The target is a phage protein with this sequence: MISPIILSSINQNLKEIERNELLETNIESGDYGLALSESDVKDIINSRDNTLKGYGRIELDIKVTKQLIENIYTSQYTNVDNYLEAINDMQEIFYYLKNETDDKICDDEVIEILGEFYEKFSGNMDNVRGEADEFAKKFKFGEV

The starting antibody Fv, numbered sequentially along its heavy (H:) and light (L:) chains, is: VH: QITLKESGPTLVKPTQTLTLTCTVSGFSLSGVLVHWIRQPPGKALEWLGVITMDDEKYYNAAFMSRLTITKDNSKNQVVLTMNNMDPVDTATYYCARTLYASDALGYWGQGTLVTVSS VL: DIQMTQSPSSLSASVGDRVTITCKASQDISDNLAWYQQKPGKAPKLLIYDASYLQTGVPDRFSGSGYGTDFTFTISSLQPEDIATYFCQQDHSYPYTFGQGTKLEIK

Predicted complex (target, then binder):
């Protein structure tokens, strides 16, 4: 049995790795005039952890969130006012789709799907959320 | 990189059965719809049918008695079978997949010529 | 079946000209219309979907508009590489149907 102290230390180390991974995105996103603060990174990780908890999912890295961020900052529709919101919303919608499709669509493809929705709706996350809901319905019921 | 490629080209005699295989790469067949379309020389495109994510099939009524579309997700293949070919069925045949965000046909194979003659 | 009537059937224009092609559906198809470019010996290439949305990688000189039965496709400033045949297509209901095409030539 792993002690609670050892588990807590492992969790703190994982959080530090995740924090550093997200801050690293500023290296490229800075070329687009976009950056995440320490507070922004904390909010992103907390939002993702709450979403994972809600679906009973466990992930030991932040690879998905990092890939979503890379799609978001390269878009012409992203600016300083919507960057953090888009990241948090995209994370939530990603796991919604994984859950609704019973993990039958791989992570890389779900990320591509959400990128396509983001471009279609010019970065409007309410519309992206609605499109994701319609996609999941079509997937579940075989409706074209 | 997303690709679709039709087998062929194919020469078929009248009354024979055409079988075309569309091999896909860069995406999962369980996330999109795949359509078959043909284009007779110098004429408009004609929609033949579709296979959905859930393996449901819909066919153009003009061809429905002769068409079968199947797929094998593990092989990345969609197969068109068309019975009782006639010289008027001579055309370039395409497979195409939808976008994720629309039913529009965002990605097409290069097409394969099917010639039906004695 | 929904008939798609496209006009004109052919068009000749100069580089830099604004080009307009129309497509009419025989019944209401909402915004369920796509525009394709096809060059000789090649597969169609999607330009516009859902009447007005630009496909990724398509230059913004291409645009579309319309709703219901009447749709318009526009090239704002014609380029030499735009020589092709252009088709509309409805994806409102099966069977999907295509316009007869507009052959675009450069003067």
């Amino acid at each position: 049995m792993i002690s609670p102290i050892i588990l807590s230390s492992i969790n703190q180390n994982l959080k530090e790795i995740e924090r550093n991974e997200l801050l690293e995105t500023n290296i490229e996103s800075g070329d687009y005039g976009l950056a995440l603060s320490e507070s922004d990174v904390k909010d992103i990780i907390n939002s993702r952890d709450n979403t994972l908890k809600g679906y009973g999912r466990i992930e030991l890295d932040i690879k998905v969130t990092k890939q979503l961020i890379e799609n978001i900052y390269t878009s012409q529709y992203t600016n300083v006012d919507n960057y953090l919101e888009a990241i948090n919303d995209m994370q939530e919608i990603f796991y919604y789709l994984k859950n609704e499709t019973d993990d039958k669509i791989c992570d890389d493809e779900v990320i591509e799907i959400l990128g396509e929705f983001y471009e279609k709706f010019s970065g409007n996350m309410d519309n992206v959320r609605g499109e994701a809901d319609e996609f999941a319905k079509k997937f579940k019921f075989g409706e074209v | 990189q997303i690709t679709l490629k039709e087998s062929g080209p194919t020469l078929v005699k009248p009354t024979q059965t055409l079988t075309l295989t569309c091999t896909v790469s860069g995406f999962s067949l369980s996330g999109v719809l795949v359509h078959w379309i043909r284009q007779p020389p110098g004429k408009a495109l004609e929609w033949l049918g579709v296979i959905t994510m859930d393996d449901e099939k819909y066919y153009n009524a003009a061809f429905m008695s002769r068409l079968t579309i199947t797929k094998d997700n593990s092989k990345n293949q969609v197969v068109l079978t068309m019975n009782n070919m006639d010289p008027v069925d001579t055309a370039t045949y395409y497979c195409a997949r939808t976008l994720y965000a629309s039913d529009a046909l965002g990605y097409w194979g290069q097409g394969t010529l099917v010639t039906v003659s004695s | 079946d929904i008939q798609m009537t496209q006009s004109p059937s052919s068009l000749s224009a100069s580089v830099g000209d604004r080009v307009t092609i129309t497509c009419k559906a025989s019944q209401d198809i909402s915004d369920n219309l796509a525009w394709y470019q096809q060059k000789p010996g090649k597969a169609p290439k999607l330009l516009i979907y859902d009447a007005s949305y630009l496909q990724t990688g398509v230059p913004d000189r291409f645009s579309g508009s319309g709703y219901g039965t009447d749709f318009t496709f526009t090239i704002s400033s014609l380029q030499p590489e735009d020589i092709a045949t252009y088709f509309c297509q409805q994806d409102h209901s099966y069977p999907y149907t295509f316009g007869q095409g507009t052959k675009l030539e450069i003067k």

Every structure here, and every gain, loss or tie, is a computational estimate and not a measurement.

Round 1 makes L:Y53W in CDR-L2, and the predicted result is a setback. In the template, meaning the best design so far, L:Tyr53 lies against target Lys120. The tryptophan variant cannot be placed reliably on the target, perhaps because the larger ring lacks room among its present neighbours.

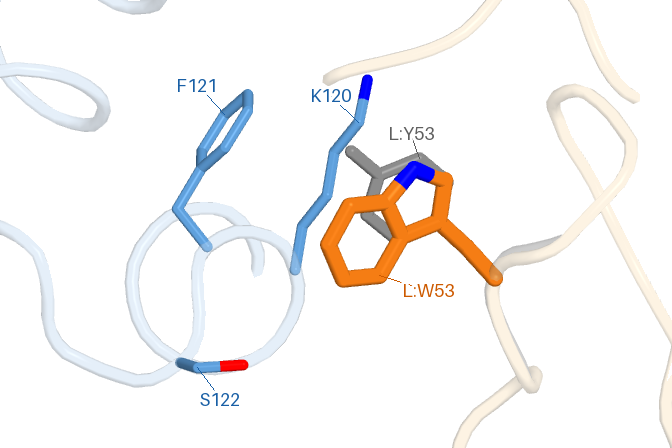
L:Y53W laid onto the template's pose near target Lys120 and Phe121, with the old side chain gray, the new one orange and the target blue. Each close-up shows one of several predicted models, with close polar atoms joined by dashes; some don't hold up in repeat predictions, and the text doesn't count them.

Round 2 makes H:Y100S in CDR-H3, and the modelled interaction is undermined. H:Tyr100 hydrogen-bonds to target Glu109, rests against Glu109, Ile113 and Glu116, and bonds to Glu116 through its backbone. The variant has no dependable pose. Serine keeps a hydroxyl but is probably too short to cover this helical surface.

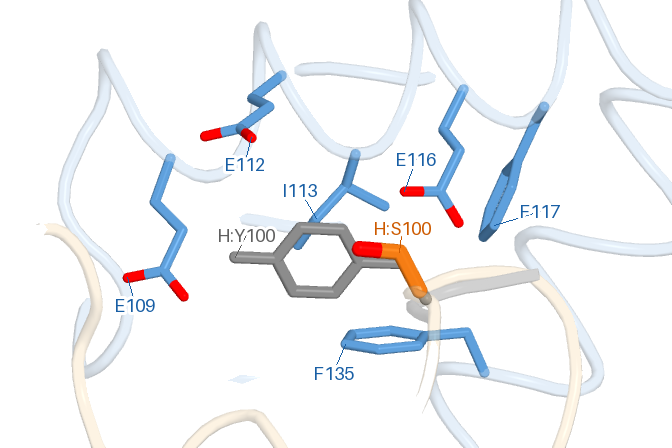
H:Y100S laid onto the template's pose near target Glu109, Ile113 and Glu116.

Round 3 pairs H:S28L in CDR-H1 with H:D103W in CDR-H3. Assessed against the target, the variant shows a predicted loss in affinity. The backbone of H:Ser28 bonds to target Glu109 in the template, while H:Asp103 only grazes target Lys138. With both small polar residues made bulky, the binding mode is uncertain, and either mutation could be responsible.

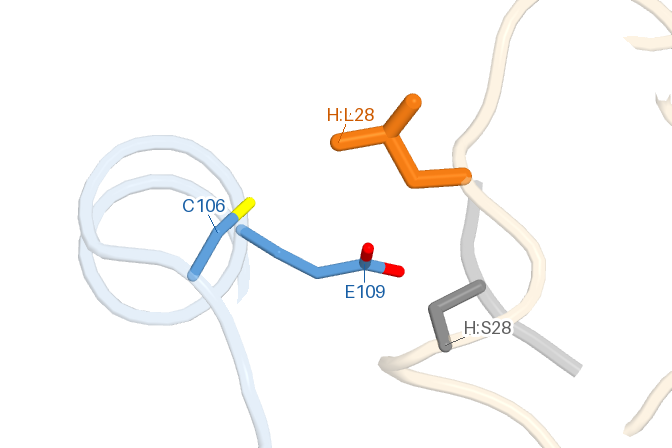
H:S28L beside target Cys106 and Glu109.

Round 4 combines H:E56L in CDR-H2 with H:L99H in CDR-H3. In silico, affinity declines relative to the template. H:Glu56 has no stable target partner, whereas H:Leu99 leans on target Glu116. That makes position 99 the likelier cause, but the mutations are not separated and no trustworthy complex emerges.

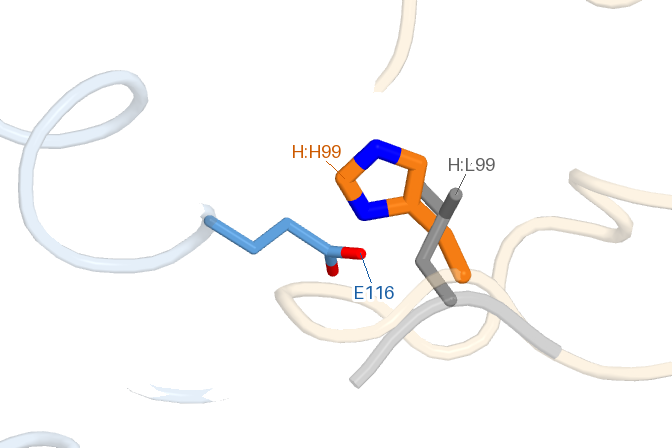
H:L99H laid onto the template's pose beside target Glu116.

Round 5 brings H:Y58F in CDR-H2 and L:Y49D in the framework, in sum a predicted setback. H:Tyr58 makes no lasting contact, and L:Tyr49 sits against target Lys120. An aspartate might seem a natural partner for lysine, yet the variant finds no clear pose. L:Asp50 already forms a salt bridge with Lys120, so an adjacent acid may mainly add repulsion.

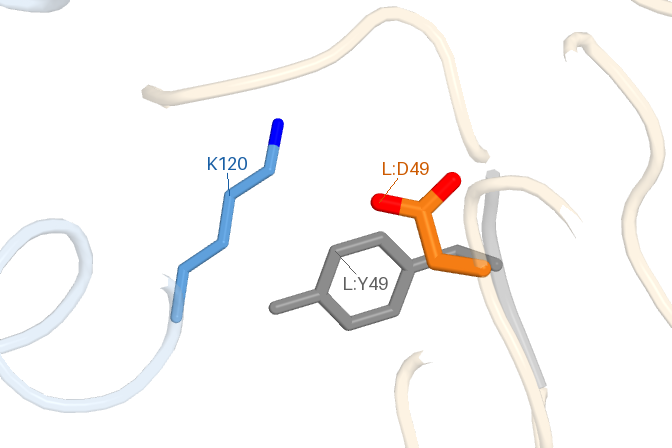
L:Y49D laid onto the template's pose beside target Lys120.

Round 6 makes H:S28G and H:L33N in CDR-H1. Due to this pair, the modelled interaction is reinforced, and the variant becomes the template. Glycine keeps the backbone hydrogen bond to target Glu109, which needs no side chain. Neither leucine nor asparagine at position 33 holds a steady contact, so the contacts do not explain the gain.

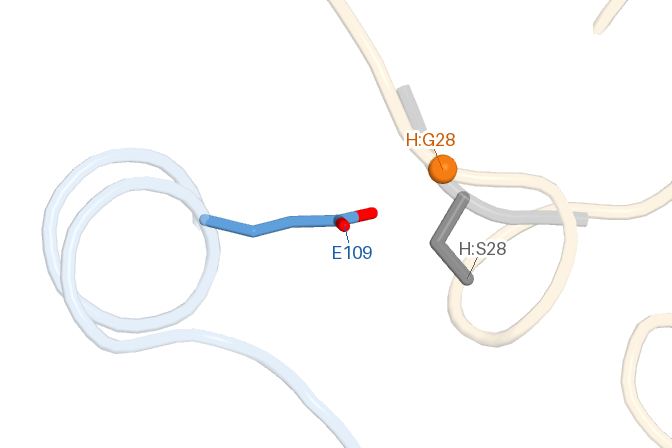
H:S28G beside target Glu109.

Round 7 assesses H:L99Q against the target and gives a large loss in predicted affinity. Leucine packs against target Glu116, while the glutamine variant cannot be positioned with confidence. Glutamate has a nonpolar stem beneath its charge, and leucine may suit that stem, or support the shape of CDR-H3, better than a polar residue does.

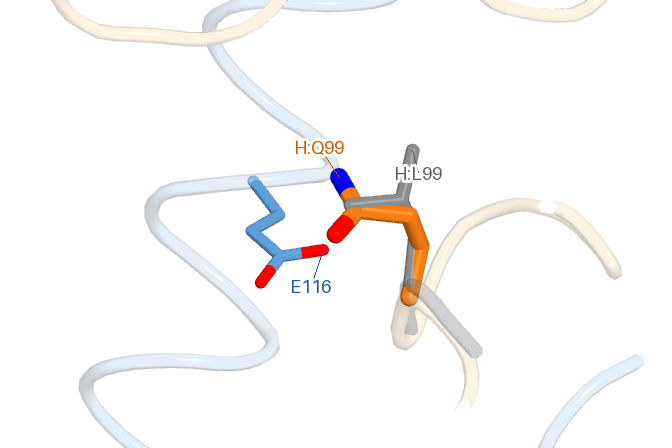
H:L99Q beside target Glu116.

Round 8 makes H:Y100W and H:A101M in CDR-H3, and computed affinity falls far below the template's. Tyrosine bonds to target Glu109 and lies along Glu112, Ile113 and Glu116. H:Ala101 touches target Phe117 while its backbone bonds to Glu116 and Lys120. The variant yields no reliable pose, plausibly because a loop lying this close to the helix cannot take extra bulk.

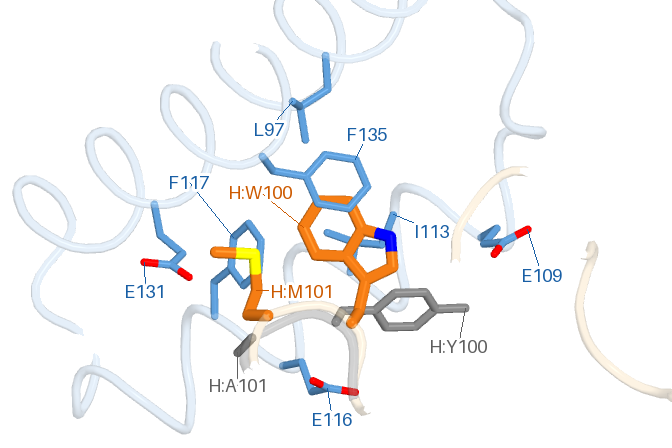
H:Y100W and H:A101M laid onto the template's pose near target Glu109, Ile113, Glu116 and Phe117.

Round 9 joins H:R97G with H:L99R, also in CDR-H3. The predicted verdict is a major setback. H:Arg97 has no steady target contact, though it may support the loop. Arginine at 99 could in principle replace leucine's packing on target Glu116 with a salt bridge, but no credible complex results. Opposite charges alone do not guarantee a fit.

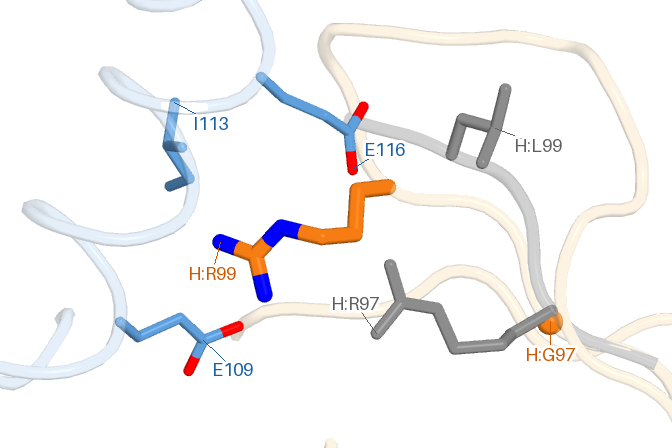
H:L99R and H:R97G laid onto the template's pose near target Glu109, Ile113 and Glu116.

Round 10 restores serine with H:G28S and adds H:D54N in CDR-H2. With these mutations the modelled interaction is greatly reinforced, and both are carried forward. Locally, contacts loosen. H:Ser28 only brushes target Glu109, where glycine had a backbone bond. H:Asp54 had bonded to the backbone of target Gly142, whereas asparagine lightly touches Lys138, Phe139, Phe141 and Gly142.

The new contacts appear elsewhere: H:Asn33 and L:Tyr94 now hydrogen-bond to target Glu143, and the tyrosine also packs against it. Removing a negative charge may let this glutamate settle against the antibody, although neither mutation is tested alone.

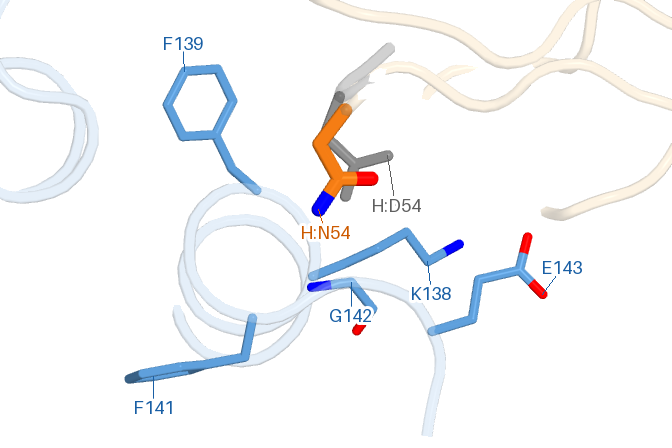
H:D54N among target Lys138, Phe139, Phe141, Gly142 and Glu143.

Round 11 assesses H:N54M with H:Y100F and finds a large loss in predicted affinity. Phenylalanine lacks the hydroxyl that presumably bonds tyrosine to target Glu109, and methionine puts a longer, nonpolar chain where asparagine skims the target around Gly142. Either could matter, and the variant's pose is too uncertain to decide.

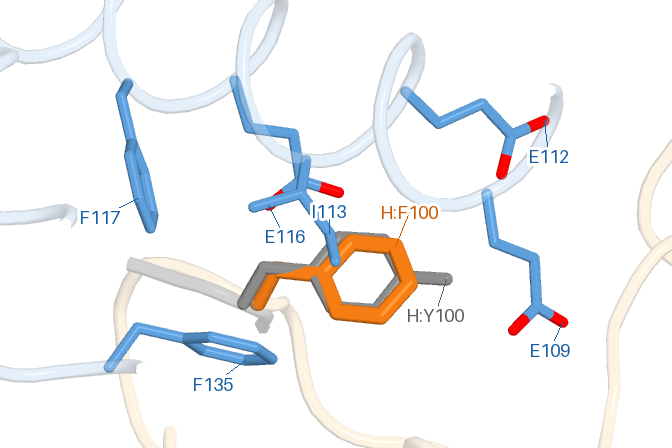
H:Y100F near target Glu109, Glu112, Ile113 and Glu116.

Round 12 makes H:S30I in CDR-H1. In silico, affinity improves over the template, and the mutation is kept. Serine scarcely reaches target Lys104 and Phe139, but isoleucine packs against both and against Ile105. The branched hydrocarbon probably fills a nonpolar patch that serine leaves open. Nearby, H:Ser28 gains a hydrogen bond to target Glu109.

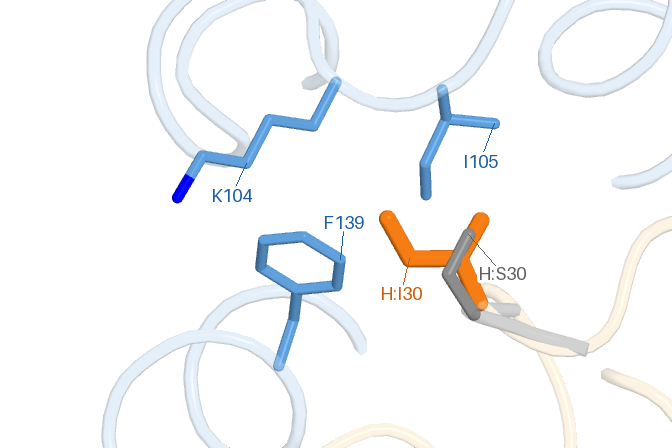
H:S30I beside target Lys104, Ile105 and Phe139.

Round 13 couples H:Y58H in CDR-H2 with L:Y94Q in CDR-L3, overall a neutral change in the prediction, so the template stays. H:Tyr58 grazes target Glu143 and L:Tyr94 hydrogen-bonds to it, while neither replacement keeps a stable contact. This suggests that the bond from L:Tyr94 is dispensable here.

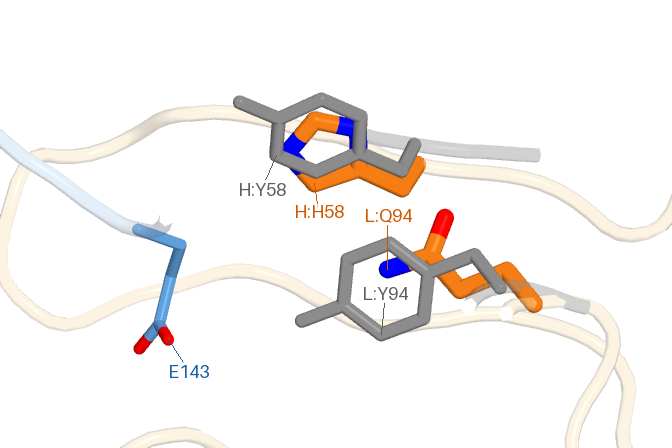
L:Y94Q and H:Y58H near target Glu143.

Round 14 makes H:N33S and H:Y58R, which leave the predicted strength of the interaction about the same, and neither is kept. The hydrogen bond from H:Asn33 to target Glu143 disappears, as does the light touch of H:Tyr58, and arginine forms no steady salt bridge. H:Ile30 also loses its packing on target Lys104. The contacts do not explain why these losses cost so little.

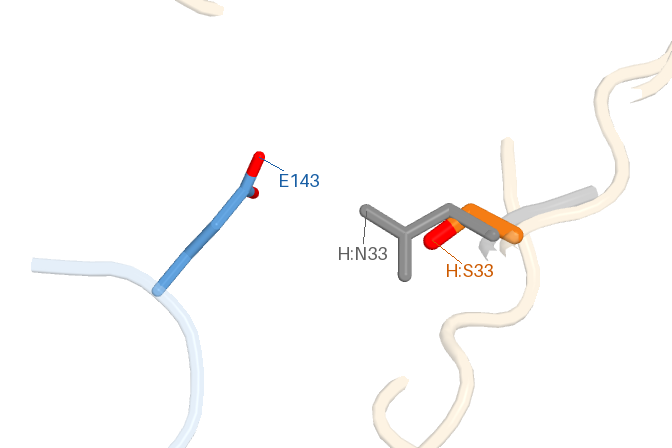
H:N33S near target Glu143.

Round 15 assesses L:Y49G with L:Y53W and shows a gain in predicted affinity, making this variant the template. Both tyrosines had rested on target Lys120. Glycine gives up that contact, while tryptophan covers Lys120 and extends to Glu116. The same tryptophan fared worse in round 1, so removing the ring at 49 may make room for it. That remains an inference, since the heavy chain has also changed and L:Y49G is never tried alone.

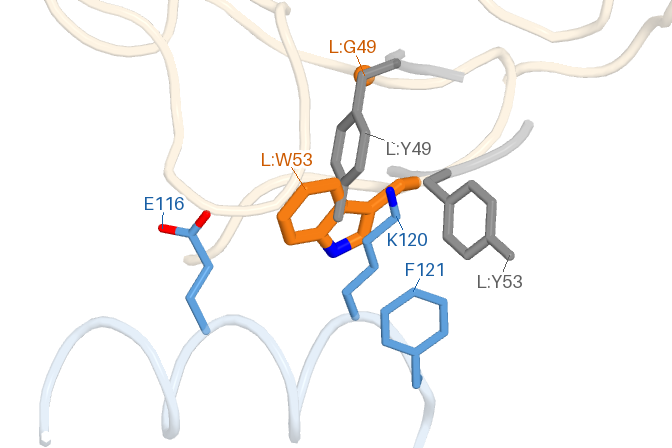
L:Y53W and L:Y49G near target Glu116, Lys120 and Phe121.

This variant is the best of the series, with a confidently modelled interface and a predicted standing far above the start. It carries H:S30I, H:L33N, H:D54N, L:Y49G and L:Y53W, and its sequence is: VH: QITLKESGPTLVKPTQTLTLTCTVSGFSLIGVNVHWIRQPPGKALEWLGVITMNDEKYYNAAFMSRLTITKDNSKNQVVLTMNNMDPVDTATYYCARTLYASDALGYWGQGTLVTVSS VL: DIQMTQSPSSLSASVGDRVTITCKASQDISDNLAWYQQKPGKAPKLLIGDASWLQTGVPDRFSGSGYGTDFTFTISSLQPEDIATYFCQQDHSYPYTFGQGTKLEIK

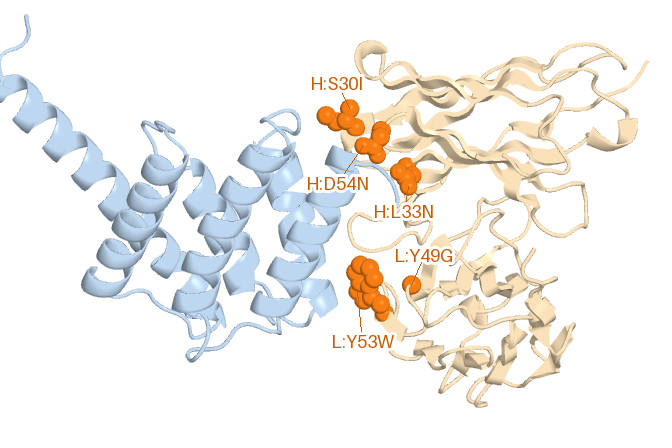
The whole final complex, with the target pale blue, the binder pale orange and the side chains that differ from the start as orange spheres.

Against this target, the predictions favor a CDR-H3 lying close along the helical face from Glu109 to Lys120. That means a nonpolar H:Leu99, the ring and hydroxyl of H:Tyr100, and a small H:Ala101 whose backbone can reach the target. Every variant that alters these residues fares worse, though only H:L99Q and H:Y100S are tested singly.

Around that core, the predictions favor hydrophobic H:Ile30 against target Ile105 and Phe139, and the acid of L:Asp50 with an aromatic neighbour at target Lys120, best of all L:Trp53 alongside L:Gly49. Near target Gly142 and Glu143, the better designs carry neutral, polar H:Asn33 and H:Asn54, although individual hydrogen bonds to Glu143 appear expendable. The changes to avoid are polar or charged replacements for H:Leu99, a smaller residue or extra bulk at the tip of CDR-H3, and probably an acid next to L:Asp50 or L:Trp53 with L:Tyr49 still in place.